A loop tyrosine of the glycolytic enzyme phosphoglycerate mutase stands out in a site rich in aromatic rings and prolines, where it meets the first helix of a 64-residue minibinder. All structures here are modeled, and every effect on binding is a computed estimate that has not been tested experimentally.

Target sequence: MDITFIRHGHGEHLIDYPNRLNELHPGLTELGESQVTTLCKQLKLDPHDVILVSPTRRTIETALLLTTAEHLTICPFVGPRMFPQDPEYAPFICDQIYSKEELDTQFPGLSVLDFGLECWDEGVNRMDGHQFEVLAKGLLQWCREQDSNIYIISHDGTITNYRILLGEKGLSRRDFLGEAGKYTIKNF

Starting binder: MKIEFNKETLKYLKGVLFQQGKDNLTEEEVKKIILEWYKSKDKSLRKFVKRLIKEGKLKVVKLN

The two are predicted to dock like this:
Amino acid sequence: MDITFIRHGHGEHLIDYPNRLNELHPGLTELGESQVTTLCKQLKLDPHDVILVSPTRRTIETALLLTTAEHLTICPFVGPRMFPQDPEYAPFICDQIYSKEELDTQFPGLSVLDFGLECWDEGVNRMDGHQFEVLAKGLLQWCREQDSNIYIISHDGTITNYRILLGEKGLSRRDFLGEAGKYTIKNF
Amino acid sequence: MKIEFNKETLKYLKGVLFQQGKDNLTEEEVKKIILEWYKSKDKSLRKFVKRLIKEGKLKVVKLN
């Protein structure tokens, strides 16, 4: 079983940079859609594969270009997460996730995997490091129990956090995946 | 020319530059970059700085 991390395509919050970082729920740009269409040609998704998606517009739109809504499971544990964590840096509205109500309104019928998380709307972006580690390791254990390949459609900082949890050393922001980039860990 | 701003604006600007992949910046390095943006041929960068000036979050001061 393999785990593949995918970063979403180019998002609307990056247009007219840096003037749009505080726009709510930015989706994919035309460039982002093109990037994901190219990525799609490189993937062979099996109907039994597990597809986990961050609860943001740009990641859900990325996923819907790769496969069908019925194939997706929305998980807040793969939502935007700053890497490295630094309280000196202000959060941006572009990294707010959908609430469960917003998700149901914007994307009715999507499956959700939250393990009973009490504070969904706060997400994992600035979550305490120990708390995040517990939640993320729980998710990774759940992934190991699936008899299939796992795809996680997420964000550059979040993917880097997971790569570190999976044992990679010495990662920095220079190791961030590019837009619509993928990173596979074989024999997860 | 000099750029002046408070700690709250510094925190915001560090976040913007962090999204660009620039980290571990001192306040003086941030000021230098923002002054470059103010003078930039890139309209988006100039617009950003001018908006912060209009919002009172940042000042450009000519000192000779």
């Amino acid at each position: 079983m393999d785990i593949t991390f995918i970063r979403h395509g180019h998002g609307e919050h990056l247009i007219d940079y840096p003037n749009r970082l505080n726009e709510l729920h930015p989706g994919l740009t035309e460039l982002g859609e093109s990037q994901v269409t190219t990525l799609c040609k490189q993937l062979k998704l099996d109907p039994h594969d597990v597809i986990l998606v961050s609860p943001t517009r740009r990641t859900i739109e990325t996923a819907l270009l790769l496969t069908t809504a019925e194939h997706l499971t929305i998980c807040p544990f793969v939502g935007p997460r700053m890497f490295p964590q630094d309280p000196e840096y202000a959060p941006f509205i572009c990294d707010q996730i959908y609430s469960k109500e917003e998700l149901d309104t914007q994307f009715p019928g999507l499956s959700v995997l939250d393990f009973g998380l009490e504070c969904w709307d706060e997400g994992v972006n600035r979550m305490d490091g120990h708390q995040f580690e517990v939640l993320a390791k729980g998710l990774l254990q759940w992934c190991r129990e699936q008899d299939s390949n796992i795809y996680i459609i997420s964000h550059d900082g979040t993917i880097t956090n997971y790569r570190i949890l999976l044992g990679e050393k010495g990662l920095s922001r220079r190791d961030f995946l590019g837009e619509a980039g993928k990173y596979t860990i074989k024999n997860f | 020319m000099k750029i002046e701003f408070n700690k709250e604006t510094l925190k915001y600007l560090k976040g913007v530059l962090f999204q660009q992949g620039k980290d571990n910046l001192t306040e003086e390095e941030v000021k230098k970059i923002i002054l470059e943006w103010y003078k930039s041929k890139d309209k988006s960068l100039r617009k950003f700085v001018k908006r912060l000036i209009k919002e009172g979050k940042l000042k450009v001061v000519k000192l000779n």

That tyrosine, target Y89, lies against binder K11, K14 and F18 of helix 1. Helices 2 and 3 meet another target loop, from D16 to N19.

Trial 1 mutates the binder from K to L at position 14 and S to D at position 44, and is predicted to weaken binding. Originally, K14 in helix 1 forms a salt bridge with target E88, and S44 in helix 3 hydrogen-bonds to target D16 and N19. The variant cannot be placed reliably. Losing the bridge or setting one carboxylate beside another could each be responsible.

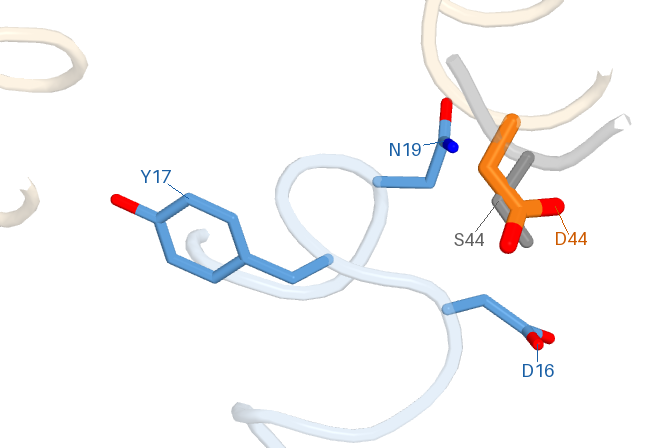
S to D at position 44 near target D16, Y17 and N19, with the old side chain gray, the new one orange and target residues blue. In every panel, a dashed line is a polar contact in that particular model; the text goes by what most predictions agree on, which may be fewer bonds.

Trial 2 pairs F to W at position 18 with R to Y at position 51, leaving predicted binding about the same. Tryptophan keeps phenylalanine's contacts with target M82, F83, P84, Y89 and R173, suggesting room for a larger ring. In helix 3, R51 only grazes target N19, and Y51 finds no steady partner. Neither mutation is kept.

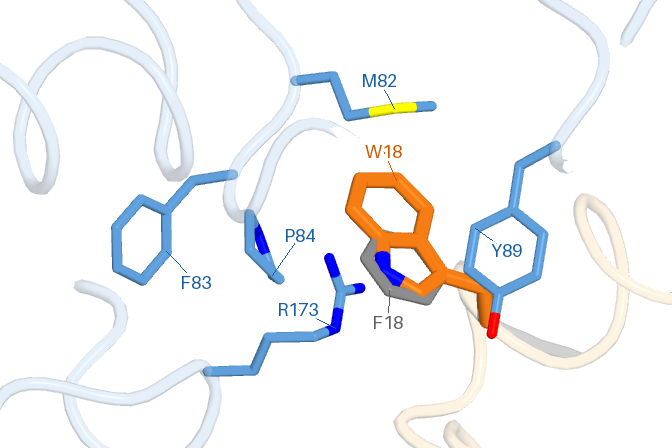
F to W at position 18, with target M82, F83, P84, Y89 and R173.

Trial 3, D to P at position 23, underperforms in silico. This loop aspartate merely brushes target Y89 and R173, yet the variant has no dependable docked position. Proline may restrict the backbone unfavorably after helix 1.

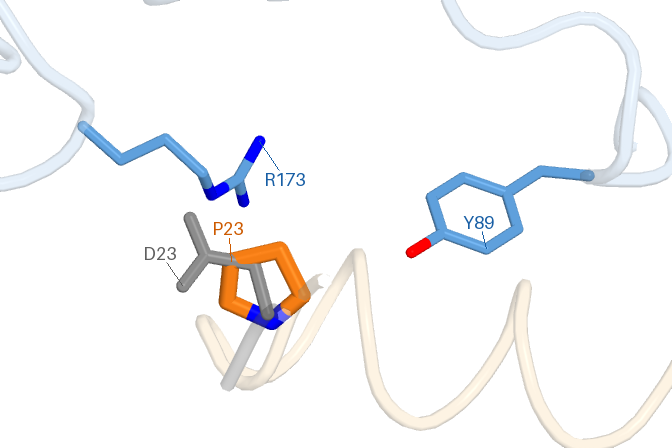
D to P at position 23, with target Y89 and R173.

In trial 4, K to V at position 14 with F to S at position 48 is predicted to diminish binding sharply. The mutations remove both the charge that pairs with target E88 and the helix 3 ring resting on target P18 and N19. No convincing complex emerges, and the two effects cannot be separated.

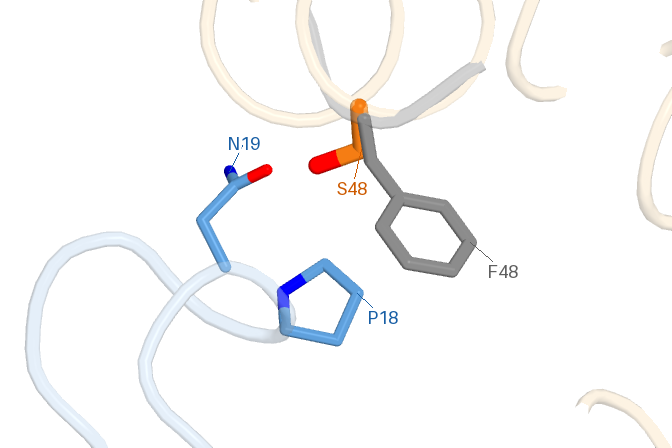
F to S at position 48, overlaid on the earlier design's pose, with target P18 and N19.

Trial 5, N to T at position 24, performs on par with the start in silico. This loop position goes from a glancing contact with target Y89 to a backbone hydrogen bond, without evident benefit. The start remains the running best.

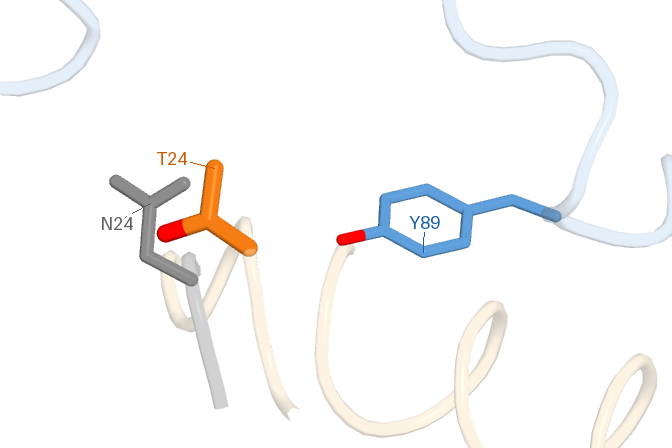
N to T at position 24, with target Y89.

Trial 6, Q to V at position 20, is predicted to strengthen binding and becomes the running best. Both helix 1 side chains lie against target Y17, but with valine, binder V16 and W37 also pack there, and binder Q19 reaches target L21. A compact nonpolar group probably lets its neighbors close around the tyrosine.

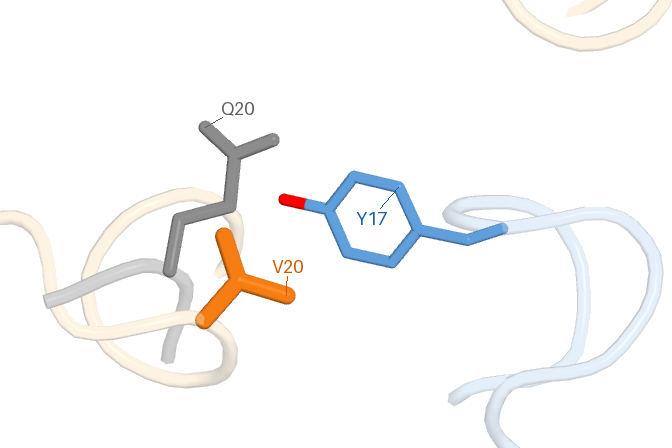
Q to V at position 20, with target Y17.

Trial 7, F to E at position 18, underperforms severely in silico. Phenylalanine covers target M82, P84, Y89 and R173, whereas glutamate yields no reliable binding geometry. Burying a carboxylate on this largely nonpolar patch is likely costly, despite the nearby arginine.

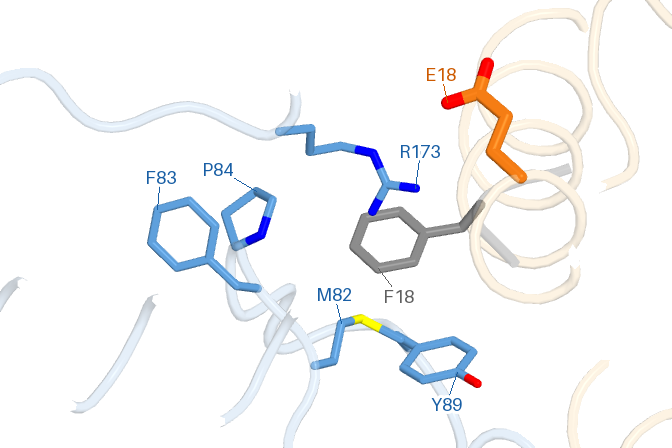
F to E at position 18, with target M82, F83, P84, Y89 and R173.

With G to V at position 21, trial 8 is predicted to diminish binding. Either loop residue only skims target R173. Binder K22 and D23 gain contacts with target R174, but binder K11 loses its hydrogen bond to target P87, and packing on target Y17 and F92 thins. Valine may reshape the loop at the expense of helix 1.

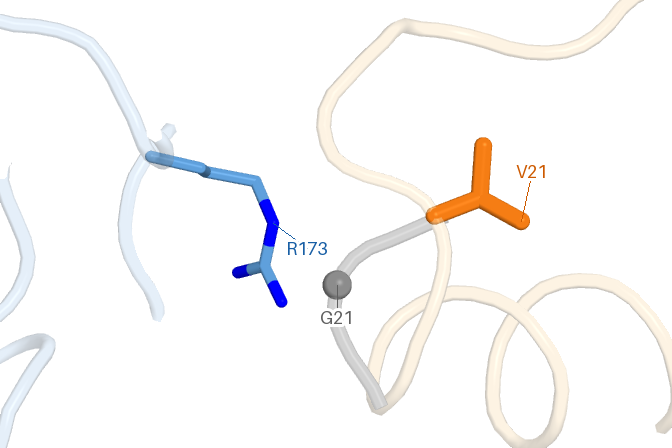
G to V at position 21, with target R173.

Trial 9, G to S at position 15, is predicted to boost binding greatly. Glycine in helix 1 scarcely reaches the target, while serine hydrogen-bonds to the backbone of target A90 and sits against target F92. A small hydroxyl side chain appears to fill a gap while satisfying a backbone polar group. S15 joins V20 in the running best.

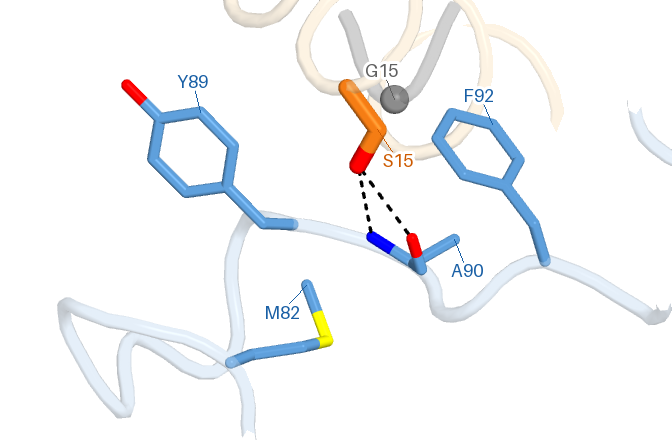
G to S at position 15, with target M82, Y89, A90 and F92.

In trial 10, Q to L at position 19 is predicted to weaken binding. This helix 1 glutamine touches target Y17 and F92, and its backbone hydrogen-bonds to target R173. Leucine keeps F92 and adds target L21 but gives up the other two, and binder K11 loses a backbone hydrogen bond with target A90. The added hydrophobicity apparently fails to compensate.

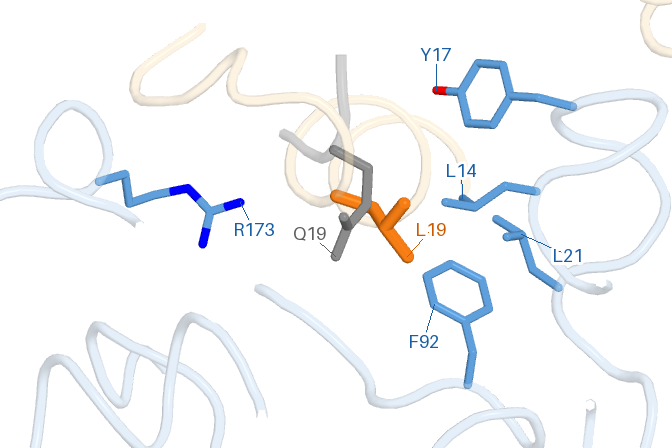
Q to L at position 19, with target L14, Y17, L21, F92 and R173.

Trial 11 combines F to R at position 18 with Q to F at position 19, and outperforms the running best in silico. Binder F19 spans target L14, Y17 and L21, a nonpolar cluster that plausibly suits a ring. Binder R18 still lies along target Y89 and R173, but loses target P84 and F176 and brings like charges together. Neither mutation can be credited alone, and both are carried forward.

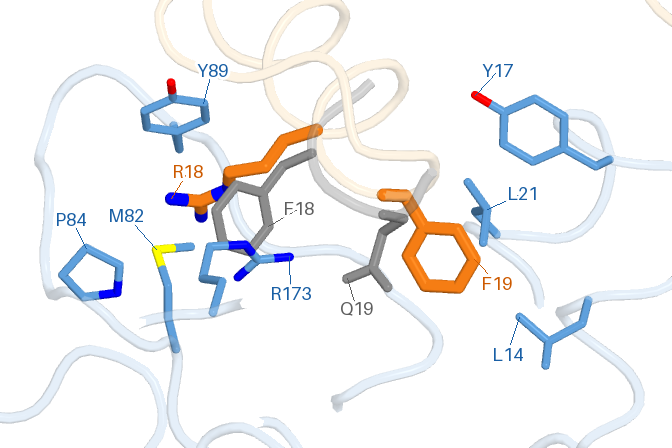
F to R at position 18 and Q to F at position 19, with target L14, Y17, L21, Y89 and R173.

Trial 12, R to L at position 18, underperforms in silico. Leucine keeps the packing on target Y89 and R173, removes the like-charge pairing and adds a backbone hydrogen bond, so its own contacts do not explain the result. Shifts elsewhere may matter, including loss of the backbone bond between binder K11 and target A90.

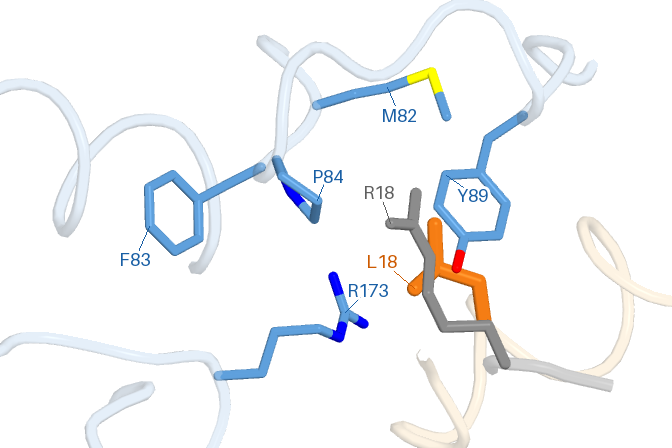
R to L at position 18, with target M82, F83, P84, Y89 and R173.

Trial 13 makes R to Y at position 51 alone, and is predicted to weaken binding substantially. Arginine hardly meets target N19, whereas tyrosine settles on target N22. Binder Y12 loses its contact with that residue, and binder V16 and F19 lose target L21. The ring may displace helix 1, although the neutral result of trial 2 suggests that any cost depends on the surrounding sequence.

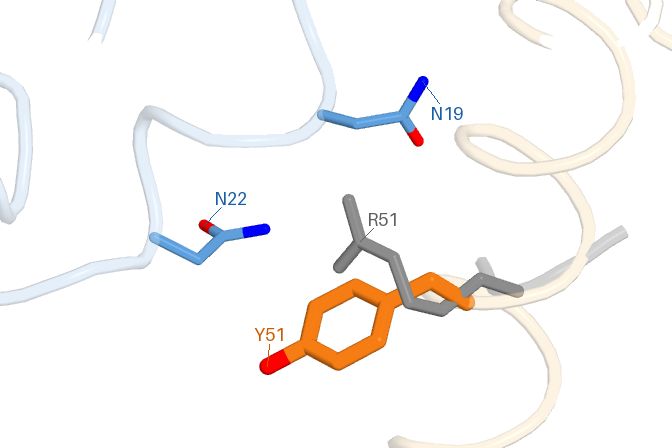
R to Y at position 51, with target N19 and N22.

In trial 14, F to I at position 48 is predicted to diminish binding steeply. Packing on target P18 gives way to a backbone hydrogen bond with target N19, and binder V16 loses its hold on target Y17 and L21. A branched side chain probably cannot replace a flat aromatic face against proline.

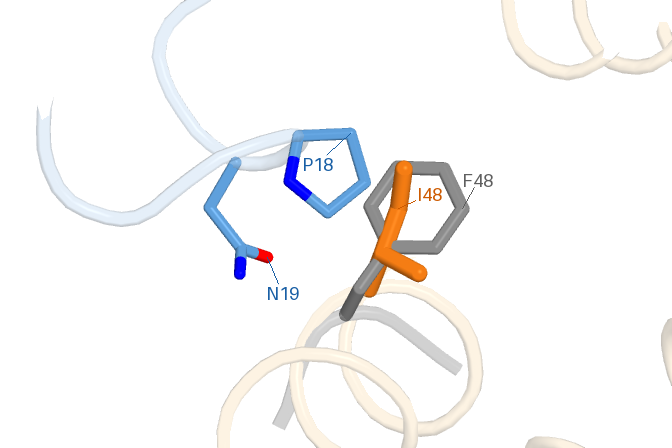
F to I at position 48, with target P18 and N19.

Trial 15, R to S at position 51, leaves predicted binding essentially unchanged and is not kept. Serine drops the faint contact with target N19, suggesting that the arginine contributes little.

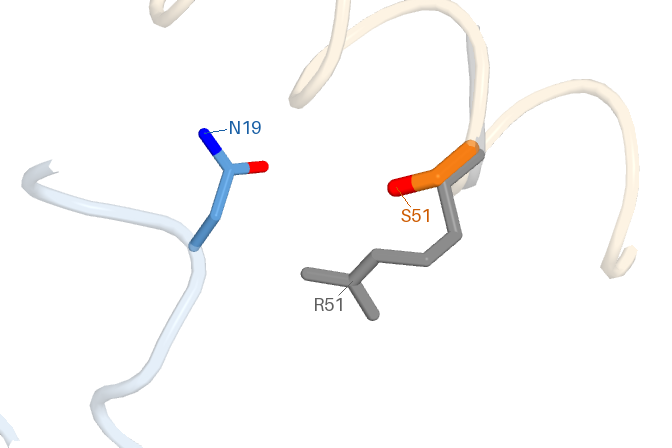
R to S at position 51, with target N19.

The best design overall comes from trial 11 and carries S15, R18, F19 and V20. Its interface is modeled with confidence, and it far outperforms the start in silico.

Final binder: MKIEFNKETLKYLKSVLRFVGKDNLTEEEVKKIILEWYKSKDKSLRKFVKRLIKEGKLKVVKLN

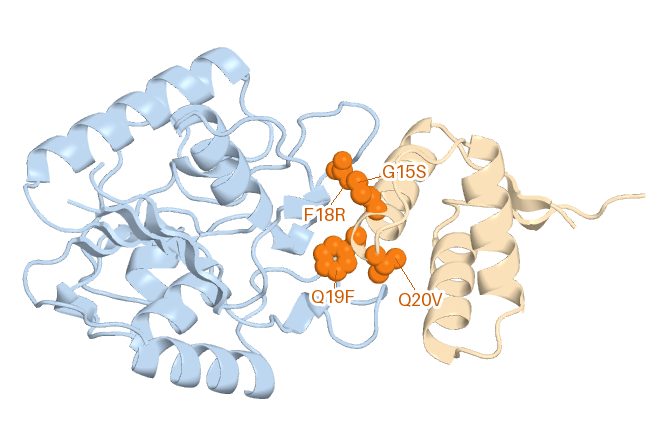
The final complex, with the target pale blue, the binder pale orange and side chains that differ from the start as orange spheres.

The predictions favor a binder whose first helix engages both target loops. On one side, binder K11 hydrogen-bonds to the backbone of target P87 and A90, K14 pairs with target E88, and a small hydrogen-bonding serine at position 15 reaches target A90. On the other, nonpolar binder V16, V20 and W37 gather around target Y17. Aromatic F19 is favored together with R18, while leucine is disfavored at either position. In helix 3, the models prefer an aromatic ring at position 48 against target P18, and retain polar S44 and positive K47 beside target D16.

The predictions argue against glutamate at binder position 18, valine at 21, proline at 23 and, in the final sequence, tyrosine at 51. Replacing binder K14 or placing an acid at position 44 also looks unfavorable, although that evidence comes only from paired mutations.